The binder, an antibody Fv, covers one face of a helix near the C-terminus of a phage tail assembly protein from Nitrobacteraceae, along with part of a neighbouring loop. This surface combines a small hydrophobic patch with a run of amide, acidic and basic side chains.

Target sequence: MTGPVMEVQLTQPVNIDGVAYDKLAVASLDAIARFNTAGPERVLLSMSRVFGVPRRVIRHLTNEDTQRAGDLIVQFLNDAARASRQFEI

Starting design: VH: QVQLVQSGAEVRKPGASVTVSCKTSGYTFTVYFIVWVRQAPGQGLEWMGVIGPNNGNTYFAQKFKGRVTLTRDTSTSTVFMELSSLRSDDTAIYYCARELLIFLRGGVYQVIVFWGQGTLVTVSS VL: DIVMTQSPLSLPVTPGEAASISCRSSQSVVSSSGHNYLDWYLQKPGQSPQLLIYLASKRFTGVPHRFSGSGSGTEFTLKISRVEAEDVGVYYCMQAIGNDTFGQGTKVEIK

Structure prediction before any mutation:
């Protein structure tokens, strides 16, 4: 059984300024709702806000870990959007 | 590349049940909803329901509530549609399909883009 | 469930002529953010359906510019400015404000 996943374990941990990041956890649902896809800088900033980490952490993710983090955000948005349709009745 | 491959054609008698499988590949299975749509011979498209593979949540057209069951197996990236108490007018091609997300200001919009090949289910005495 | 009504149900056309298909919903398909949650699909003979237009007026990737969608609220129109032989098939509108529902379909064929 799988429930909603609120964090991503990184396959390649990131170390920025002596701080190690071995996972990304959702820190702001509001940031997910306001996610901005208008260009790579805006995507990077949006991800930083969702996970509550410095932009440099997001910039240093591998492509795989970036995709996994993006999948978490998309999954959350899909679940929320489908559920909200039930309130339009 | 996203692919949805459905199980083969089925023949059933009225009153029986049928299960159609939809095996997905080319994307992270748990992320996107899978829609089921059917089409009787010479007729239009009929939306049946949808399942979220992450949590198994389902939503159904009113017509099919109580007769249709949607389940998934995350270990095989497969969705299953079971239709029970079959009648001759359930004869149709049954499609699974995956949605694509469109990002909007203030939310997302889901459109149906990736379709399986369809599965003919024939119900006859 | 929201009922979608298309007209005409059959539309014979001569290649190069324009075609117009209407779709009406039993209730508004406008979201709280002001978007019209109305899509158009084409099912060519022997094929799975394909998306043409989403959000009433936006063309999906790869869709020729001869296809255009318009309308708002409860009334919508799909236009094909110059029908080509490859455009034959059945056109469906679909609302996505609640659980999805398709219109009955409009069969476009060459006469």
């Amino acid at each position: 059984m799988t429930g909603p996943v609120m964090e991503v374990q990184l396959t390649q941990p990131v170390n920025i300024d002596g701080v190690a990041y071995d996972k990304l956890a959702v820190a702001s649902l509001d940031a997910i709702a306001r996610f901005n896809t208008a260009g790579p800088e805006r995507v990077l900033l949006s991800m930083s806000r969702v996970f509550g980490v410095p932009r440099r952490v997001i910039r240093h993710l591998t492509n795989e870990d970036t995709q996994r983090a993006g999948d978490l955000i998309v999954q959350f948005l899909n679940d929320a959007a489908r559920a909200s349709r039930q309130f339009e009745i | 590349q996203v692919q949805l491959v459905q199980s083969g054609a089925e023949v059933r008698k009225p009153g029986a049940s049928v299960t159609v499988s939809c095996k997905t590949s080319g994307y992270t299975f748990t992320v996107y909803f899978i829609v089921w749509v059917r089409q009787a011979p010479g007729q239009g498209l009929e939306w049946m329901g949808v399942i979220g593979p992450n949590n198994g949540n389902t939503y159904f057209a009113q017509k099919f509530k109580g007769r249709v069951t949607l389940t998934r197996d995350t270990s095989t990236s497969t969705v299953f549609m079971e239709l029970s108490s079959l009648r001759s007018d359930d004869t149709a091609i049954y499609y699974c399909a995956r949605e694509l997300l469109i990002f909007l200001r203030g939310g997302v919009y889901q459109v149906i883009v990736f379709w399986g090949q369809g599965t003919l289910v024939t119900v006859s005495s | 469930d929201i009922v979608m009504t298309q007209s005409p149900l059959s539309l014979p056309v001569t290649p190069g002529e324009a075609a117009s298909i209407s779709c009406r919903s039993s209730q508004s398909v406008v979201s709280s953010s002001g978007h019209n949650y109305l899509d158009w699909y084409l099912q060519k003979p022997g094929q799975s359906p394909q998306l043409l237009i989403y959000l009433a007026s936006k063309r999906f990737t790869g869709v020729p510019h001869r296809f255009s969608g318009s309308g708002s609220g409860t009334e919508f129109t799909l236009k094909i400015s110059r029908v080509e032989a490859e455009d034959v098939g059945v056109y469906y509108c679909m609302q996505a404000i609640g659980n999805d529902t398709f219109g009955q379909g409009t069969k476009v064929e060459i006469k």

All structures, and the direction of every change in binding, come from computation and have not been checked by experiment. Residues are numbered sequentially along each chain, not by an antibody scheme. Binder residues are marked VH or VL, and unmarked residues belong to the target.

Round 1 changes VH Tyr32 to Ala and VH Asn54 to Thr, giving a predicted binder far poorer than the starting design. VH Ala32 cannot replace the ring that rested against target Val74. VH Thr54 hydrogen-bonds to Gln75 instead of Asp79, which VH Asn55 picks up. The lost aromatic packing is a plausible cause, although the two effects cannot be separated, and the starting design stays.

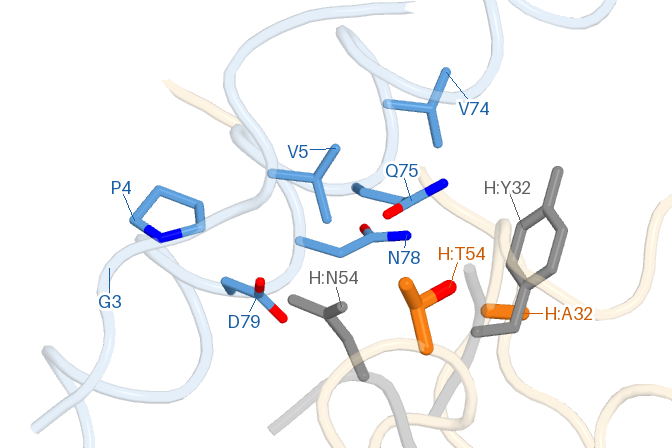
VH Asn54 to Thr and VH Tyr32 to Ala, with old side chains in gray, new ones in orange, and target residues including Val74, Gln75, Asn78 and Asp79 in blue. The close-ups each come from a single predicted structure, whose polar contacts are dashed; the discussion ignores those that don't recur across predictions.

In round 2, VH Val108 to Leu with VL Ala96 to Gly weakens predicted binding. The larger leucine reaches beyond Leu77 to Asn78 and Ala81, and VL Gly96 keeps the backbone hydrogen bond to Arg85. However, VH Tyr32 leaves Val74, VH Phe103 leaves Leu77, and VH Gln110 loses its bond to the Asn78 backbone. The added bulk may displace its neighbours, and neither substitution is kept.

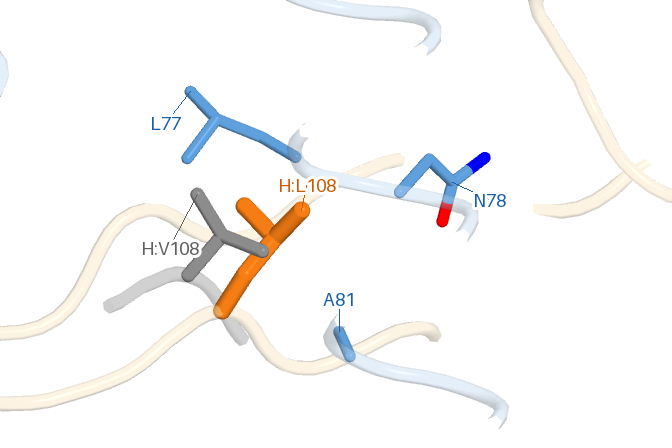
VH Val108 to Leu, with target Leu77, Asn78 and Ala81.

Per the model, VL Ser32 to His and VL Tyr37 to Arg in round 3 probably enhance recognition of the target. Neither original residue has a steady contact, whereas VL His32 lies against Glu88 and hydrogen-bonds to it through backbone and side chain. VL Arg37 sits near Arg85, a normally unfavourable pairing of like charges. VL Ile97 gains contact with Ile89, while VL Asn99 loses its bond to Gln86. A better hold on the end of the helix may explain the gain, and both substitutions are carried forward.

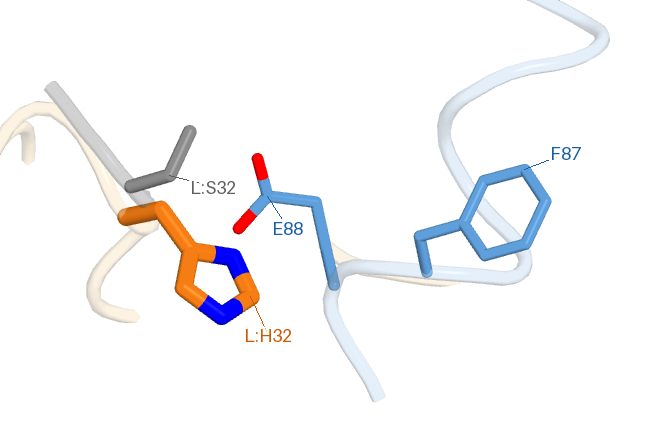
VL Ser32 to His, with target Phe87 and Glu88.

Round 4 combines VH Val111 to Ala, VL His32 back to Ser and VL Ser33 to Lys, and the model suggests higher affinity than before. VL Ser32 keeps the hydrogen bonds to Glu88 without the ring's packing, so histidine is not needed to form them. The other two positions have no steady target contact before or after. The contacts do not explain the gain, but this becomes the best design so far.

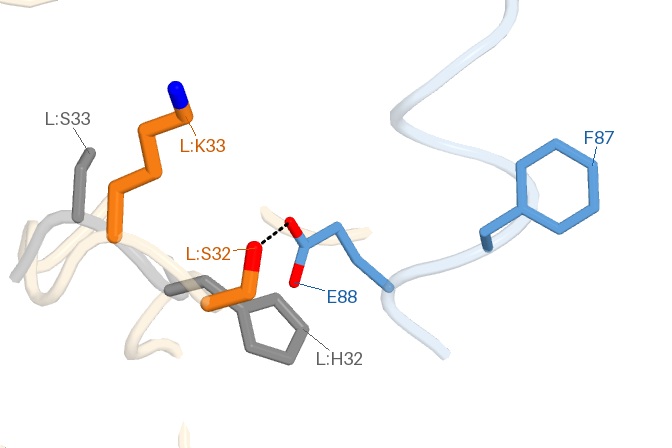
VL His32 to Ser and VL Ser33 to Lys, with target Phe87 and Glu88.

Round 5 changes VH Leu101 to Ile and VH Gln110 to Phe, and the expected result is a much poorer binder. VH Leu101 had covered Val74, Leu77 and Asn78, while VH Gln110 hydrogen-bonded to Asn78 and touched Ala81. The variant cannot be placed reliably on the target and is dropped. Phenylalanine cannot supply the amide's hydrogen bonds, and the branching of isoleucine may fit the helix less well.

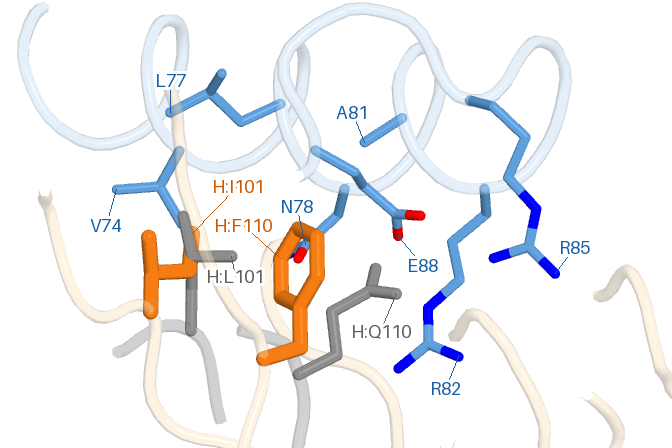
VH Gln110 to Phe and VH Leu101 to Ile, with target Val74, Leu77, Asn78, Ala81 and Arg82.

In round 6, VH Phe33 to Tyr with VL Ile97 to Leu strengthens computed binding. VH Tyr33 keeps the ring against Asn78, Asp79 and Arg82 and adds a hydrogen bond to Asp79, whose carboxylate suits a hydroxyl donor. VH Gln110 gains a bond to Arg82, and VL Leu97 touches Glu88 as isoleucine did. The new polar contacts are a likely reason, and both substitutions join the best design so far.

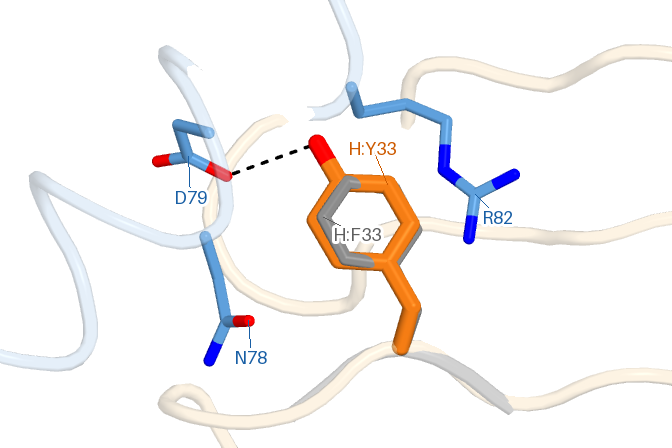
VH Phe33 to Tyr, with target Asn78, Asp79 and Arg82.

Per the model, VH Tyr33 to Lys and VL Leu97 to Glu in round 7 probably impair recognition severely. No dependable bound arrangement emerges, so any explanation rests on the old contacts. Lysine removes the ring spanning Asn78, Asp79 and Arg82 and would bring positive charge near that arginine, while glutamate would face the acidic Glu88. The pair is discarded.

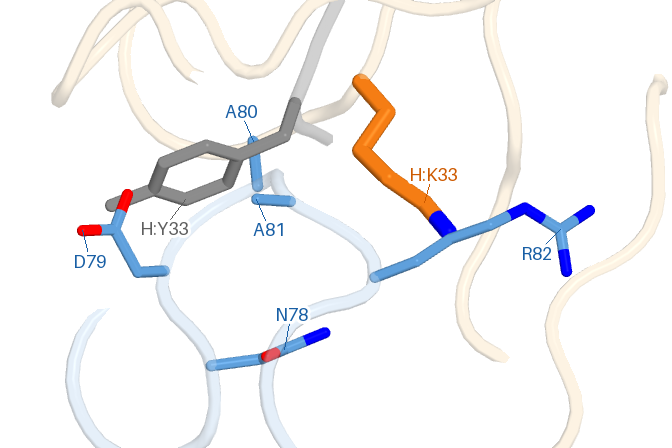
VH Tyr33 to Lys, with target Asn78, Asp79 and Arg82.

Round 8 introduces VH Asn54 to His, VH Gln110 to Glu and VL Asn99 to Leu, leaving modelled affinity far lower. VH His54 still touches Gln75 but no longer hydrogen-bonds to it or to Asp79. VH Glu110 trades bonds to Asn78 and Arg82 for a salt bridge with Arg85, and VL position 99 remains marginal. VH Thr30 and VH Val31 also lose Gln75, and VH Tyr33 loses its packing against Asp79. The new charge pair apparently cannot make up for the disrupted network, and nothing is kept.

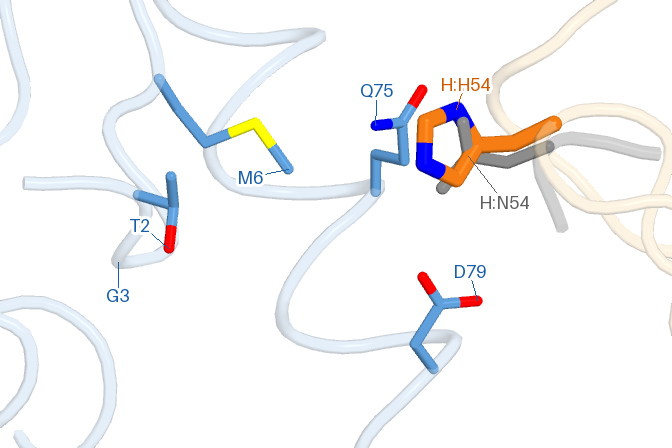
VH Asn54 to His, with target Gln75 and Asp79.

Round 9 changes VH Tyr33 to Met and VH Phe103 to Tyr, for a predicted binder well below the best design so far. Methionine retains Asn78 and Arg82 but gives up Asp79. VH Tyr103 retains Thr37 and Leu77 but gives up Phe35, perhaps because a hydroxyl suits this largely nonpolar patch poorly. VH Leu101 also loses Asn78 and VH Gln110 its bond to Arg82, and the variant is set aside.

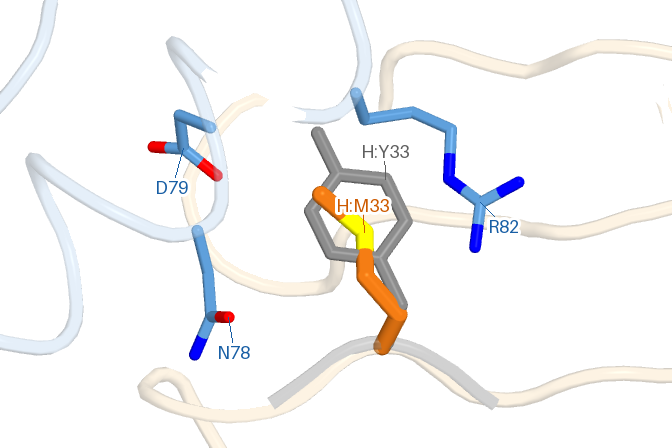
VH Tyr33 to Met, with target Asn78, Asp79 and Arg82.

In round 10, VH Phe103 to Ile with VH Gln110 to Tyr greatly weakens predicted binding. The smaller isoleucine reaches only Thr37. VH Tyr110 lies against Asn78 and Ala81 and still hydrogen-bonds to the Asn78 side chain, but not to its backbone or to Arg82. Arg85 gains a salt bridge with VH Glu99 while losing the backbones of VL Ala96 and VL Gly98, which suggests that the bulky ring rearranges this region. Neither substitution is retained.

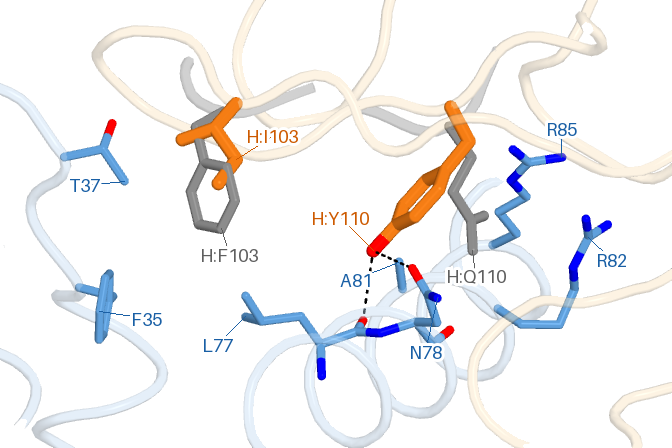
VH Gln110 to Tyr and VH Phe103 to Ile, with target Phe35, Thr37, Leu77, Asn78, Ala81, Arg82 and Arg85.

According to the model, VH Glu99 to Asn and VL Ser32 to Gly in round 11 probably impair recognition sharply. Neutral asparagine cannot form the salt bridge to Arg82, and glycine lacks the hydroxyl that bonded to Glu88. Either loss could matter, but the variant's position on the target is too uncertain to show new contacts, and it is dropped.

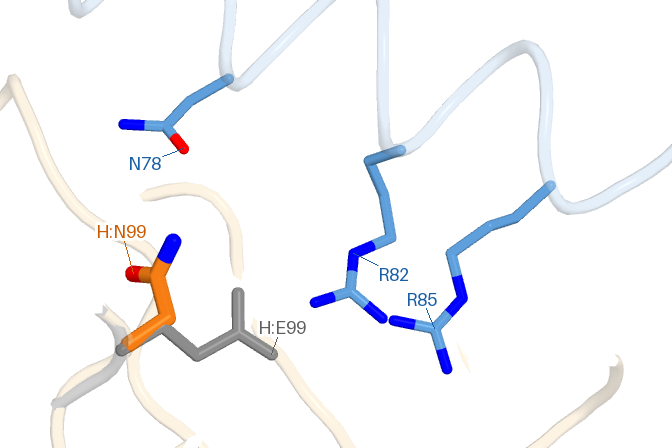
VH Glu99 to Asn, laid onto the earlier design's pose, with target Asn78, Arg82 and Arg85.

Round 12 returns VH Tyr33 to Phe and VL Arg37 to Tyr and changes VH Pro53 to Ala, and the model suggests lower affinity than before. VH Phe33 keeps its packing but loses the bond to Asp79, VL Tyr37 lacks the arginine's contact with Arg85, and VH position 53 has no steady contact either way. VH Gln110 shifts from Arg82 toward Ala81 and Arg85, and VH Asn54 loses its bond to Gln75. The result fits a useful role for the VH Tyr33 hydroxyl without isolating it, and the best design so far stands.

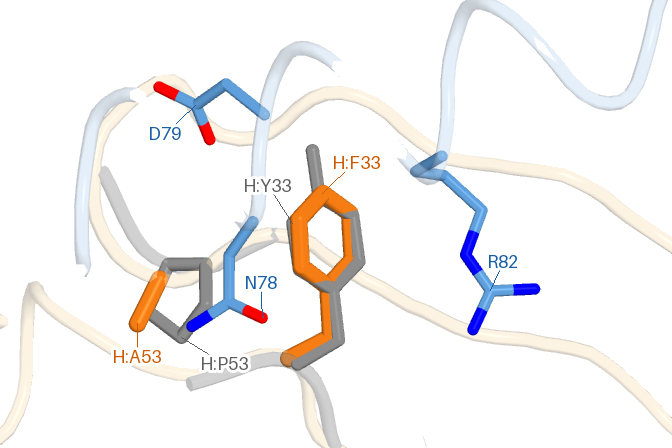
VH Tyr33 to Phe and VH Pro53 to Ala, with target Asn78, Asp79 and Arg82.

Round 13 changes VH Thr28 to Ser, VH Phe103 to Tyr and VL Gly98 to Gln, and is expected to give a far poorer binder. VH Ser28 loses the hydrogen bond to Asp71, and VH Tyr103 holds only Thr37. VL Gln98 keeps the backbone bond to Arg85 and adds one to the Glu88 backbone. That gain seems outweighed, especially as VH contacts with Val74, Gln75 and Asp79 also thin out, and all three substitutions are discarded.

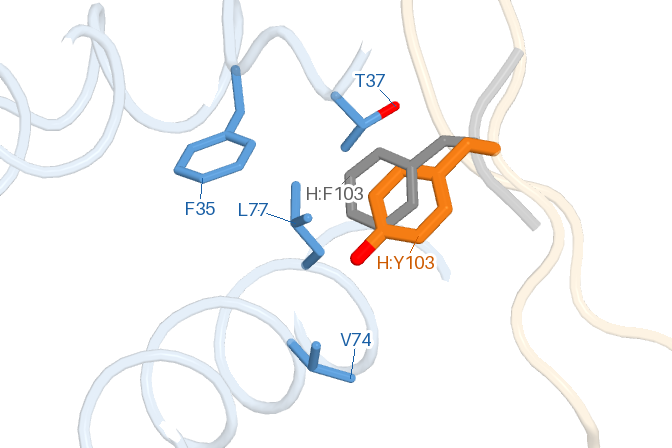
VH Phe103 to Tyr, with target Phe35, Thr37, Val74 and Leu77.

In round 14, VH Pro53 to Leu, VH Val108 to Ile and VL Ser32 to Thr strongly weaken computed binding. VH Leu53 makes no steady contact, and VL Thr32 keeps the bonds to Glu88 while adding packing. VH Ile108 presses on Leu77 and Asn78, where valine only grazed the helix, but VH Tyr32 loses Val74 and VH Leu101 loses Val74 and Leu77. As in round 2, a larger residue at VH 108 may unseat its neighbours. Despite some new contacts elsewhere, the variant is not kept.

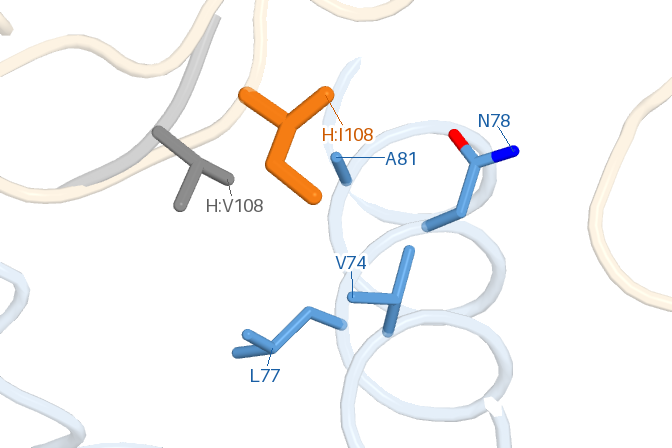
VH Val108 to Ile, with target Val74, Leu77, Asn78 and Ala81.

Per the model, VH Tyr32 to Val and VH Asn54 to Leu in round 15 probably impair recognition greatly. Valine leaves Val74 and only brushes Asn78, while leucine touches Gln75 but cannot hydrogen-bond to it or to Asp79. VH Leu101 loses Val74 and Leu77, and VH Phe103 loses Phe35. New contacts with Asp71, Arg85 and Gln86 appear not to compensate, and the pair is rejected.

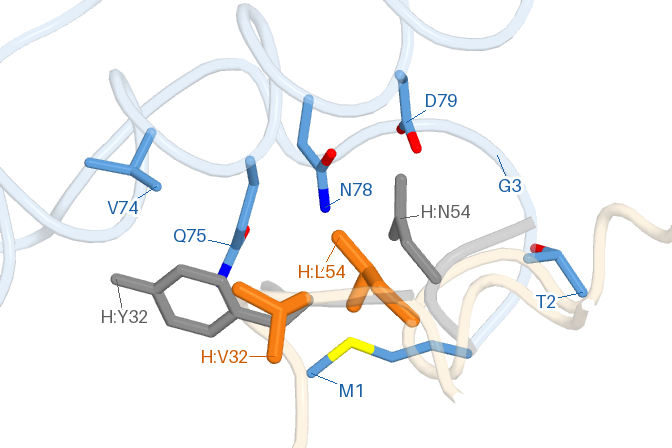
VH Asn54 to Leu and VH Tyr32 to Val, with target Val74, Gln75, Asn78 and Asp79.

Round 16 pairs VH Tyr59 to Glu with VL Asp100 to Arg, leaving modelled affinity much lower than before. The tyrosine had rested against Arg82 and Gln86, and the aspartate formed a salt bridge with Arg85. No reliable complex is obtained, plausibly because the ring is gone and an attraction to Arg85 becomes a repulsion. Neither substitution is adopted.

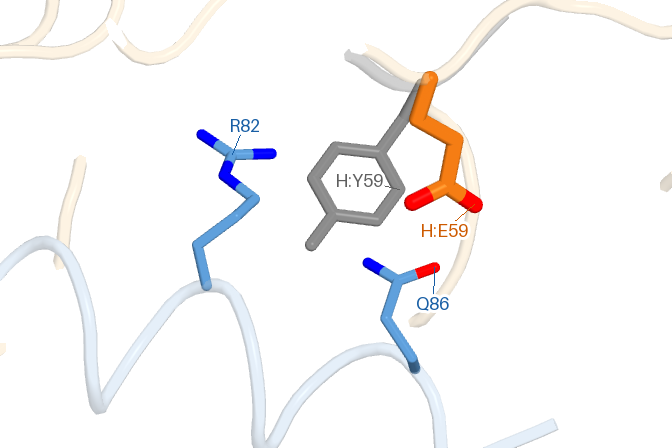
VH Tyr59 to Glu, laid onto the earlier design's pose, with target Arg82 and Gln86.

The best design overall is that of round 6, which carries VH Phe33 to Tyr, VH Val111 to Ala, VL Ser33 to Lys, VL Tyr37 to Arg and VL Ile97 to Leu. It is predicted to bind far better than the starting design, and its interface is modelled with confidence.

Final design: VH: QVQLVQSGAEVRKPGASVTVSCKTSGYTFTVYYIVWVRQAPGQGLEWMGVIGPNNGNTYFAQKFKGRVTLTRDTSTSTVFMELSSLRSDDTAIYYCARELLIFLRGGVYQAIVFWGQGTLVTVSS VL: DIVMTQSPLSLPVTPGEAASISCRSSQSVVSSKGHNRLDWYLQKPGQSPQLLIYLASKRFTGVPHRFSGSGSGTEFTLKISRVEAEDVGVYYCMQALGNDTFGQGTKVEIK

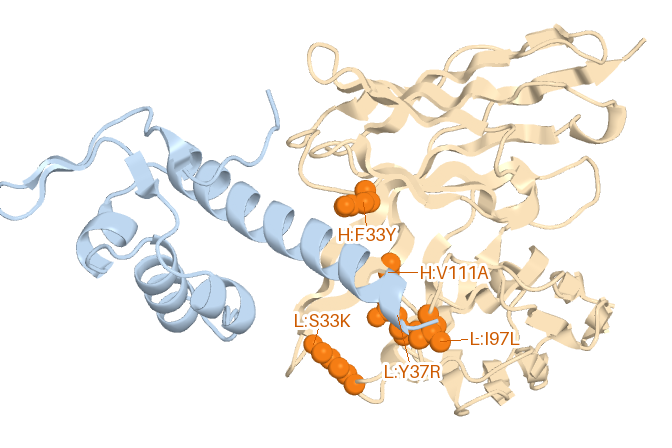
The whole final complex, with the target in pale blue, the binder in pale orange and the side chains that differ from the start as orange spheres.

For this target, the predictions favour a binder that matches each stretch of the helix. The patch formed by Phe35, Thr37, Val74 and Leu77 is best covered by aromatic VH Tyr32 and VH Phe103 and aliphatic VH Leu101, with a small valine at VH 108. The polar stretch of Asp71, Gln75, Asn78 and Asp79 suits neutral hydrogen-bonding side chains: VH Thr28, VH Thr30, VH Asn54, VH Gln110 and VH Tyr33, which offers both a ring and a hydroxyl. Arg82 and Arg85 pair with acidic VH Glu99 and VL Asp100, supported by VH Tyr59 and the backbone at VL 96 and 98, while VL Ser32 and VL Leu97 hold Glu88.

The predictions disfavour removing the interface rings, enlarging VH 108, adding a hydroxyl at VH 103, replacing the amides at VH 54 and 110, and neutralising or reversing the acidic partners of the two arginines. Because every round changes several residues, these preferences are inferred from combinations. Across them, a new local contact tends not to improve predicted binding when established contacts along the helix are lost with it.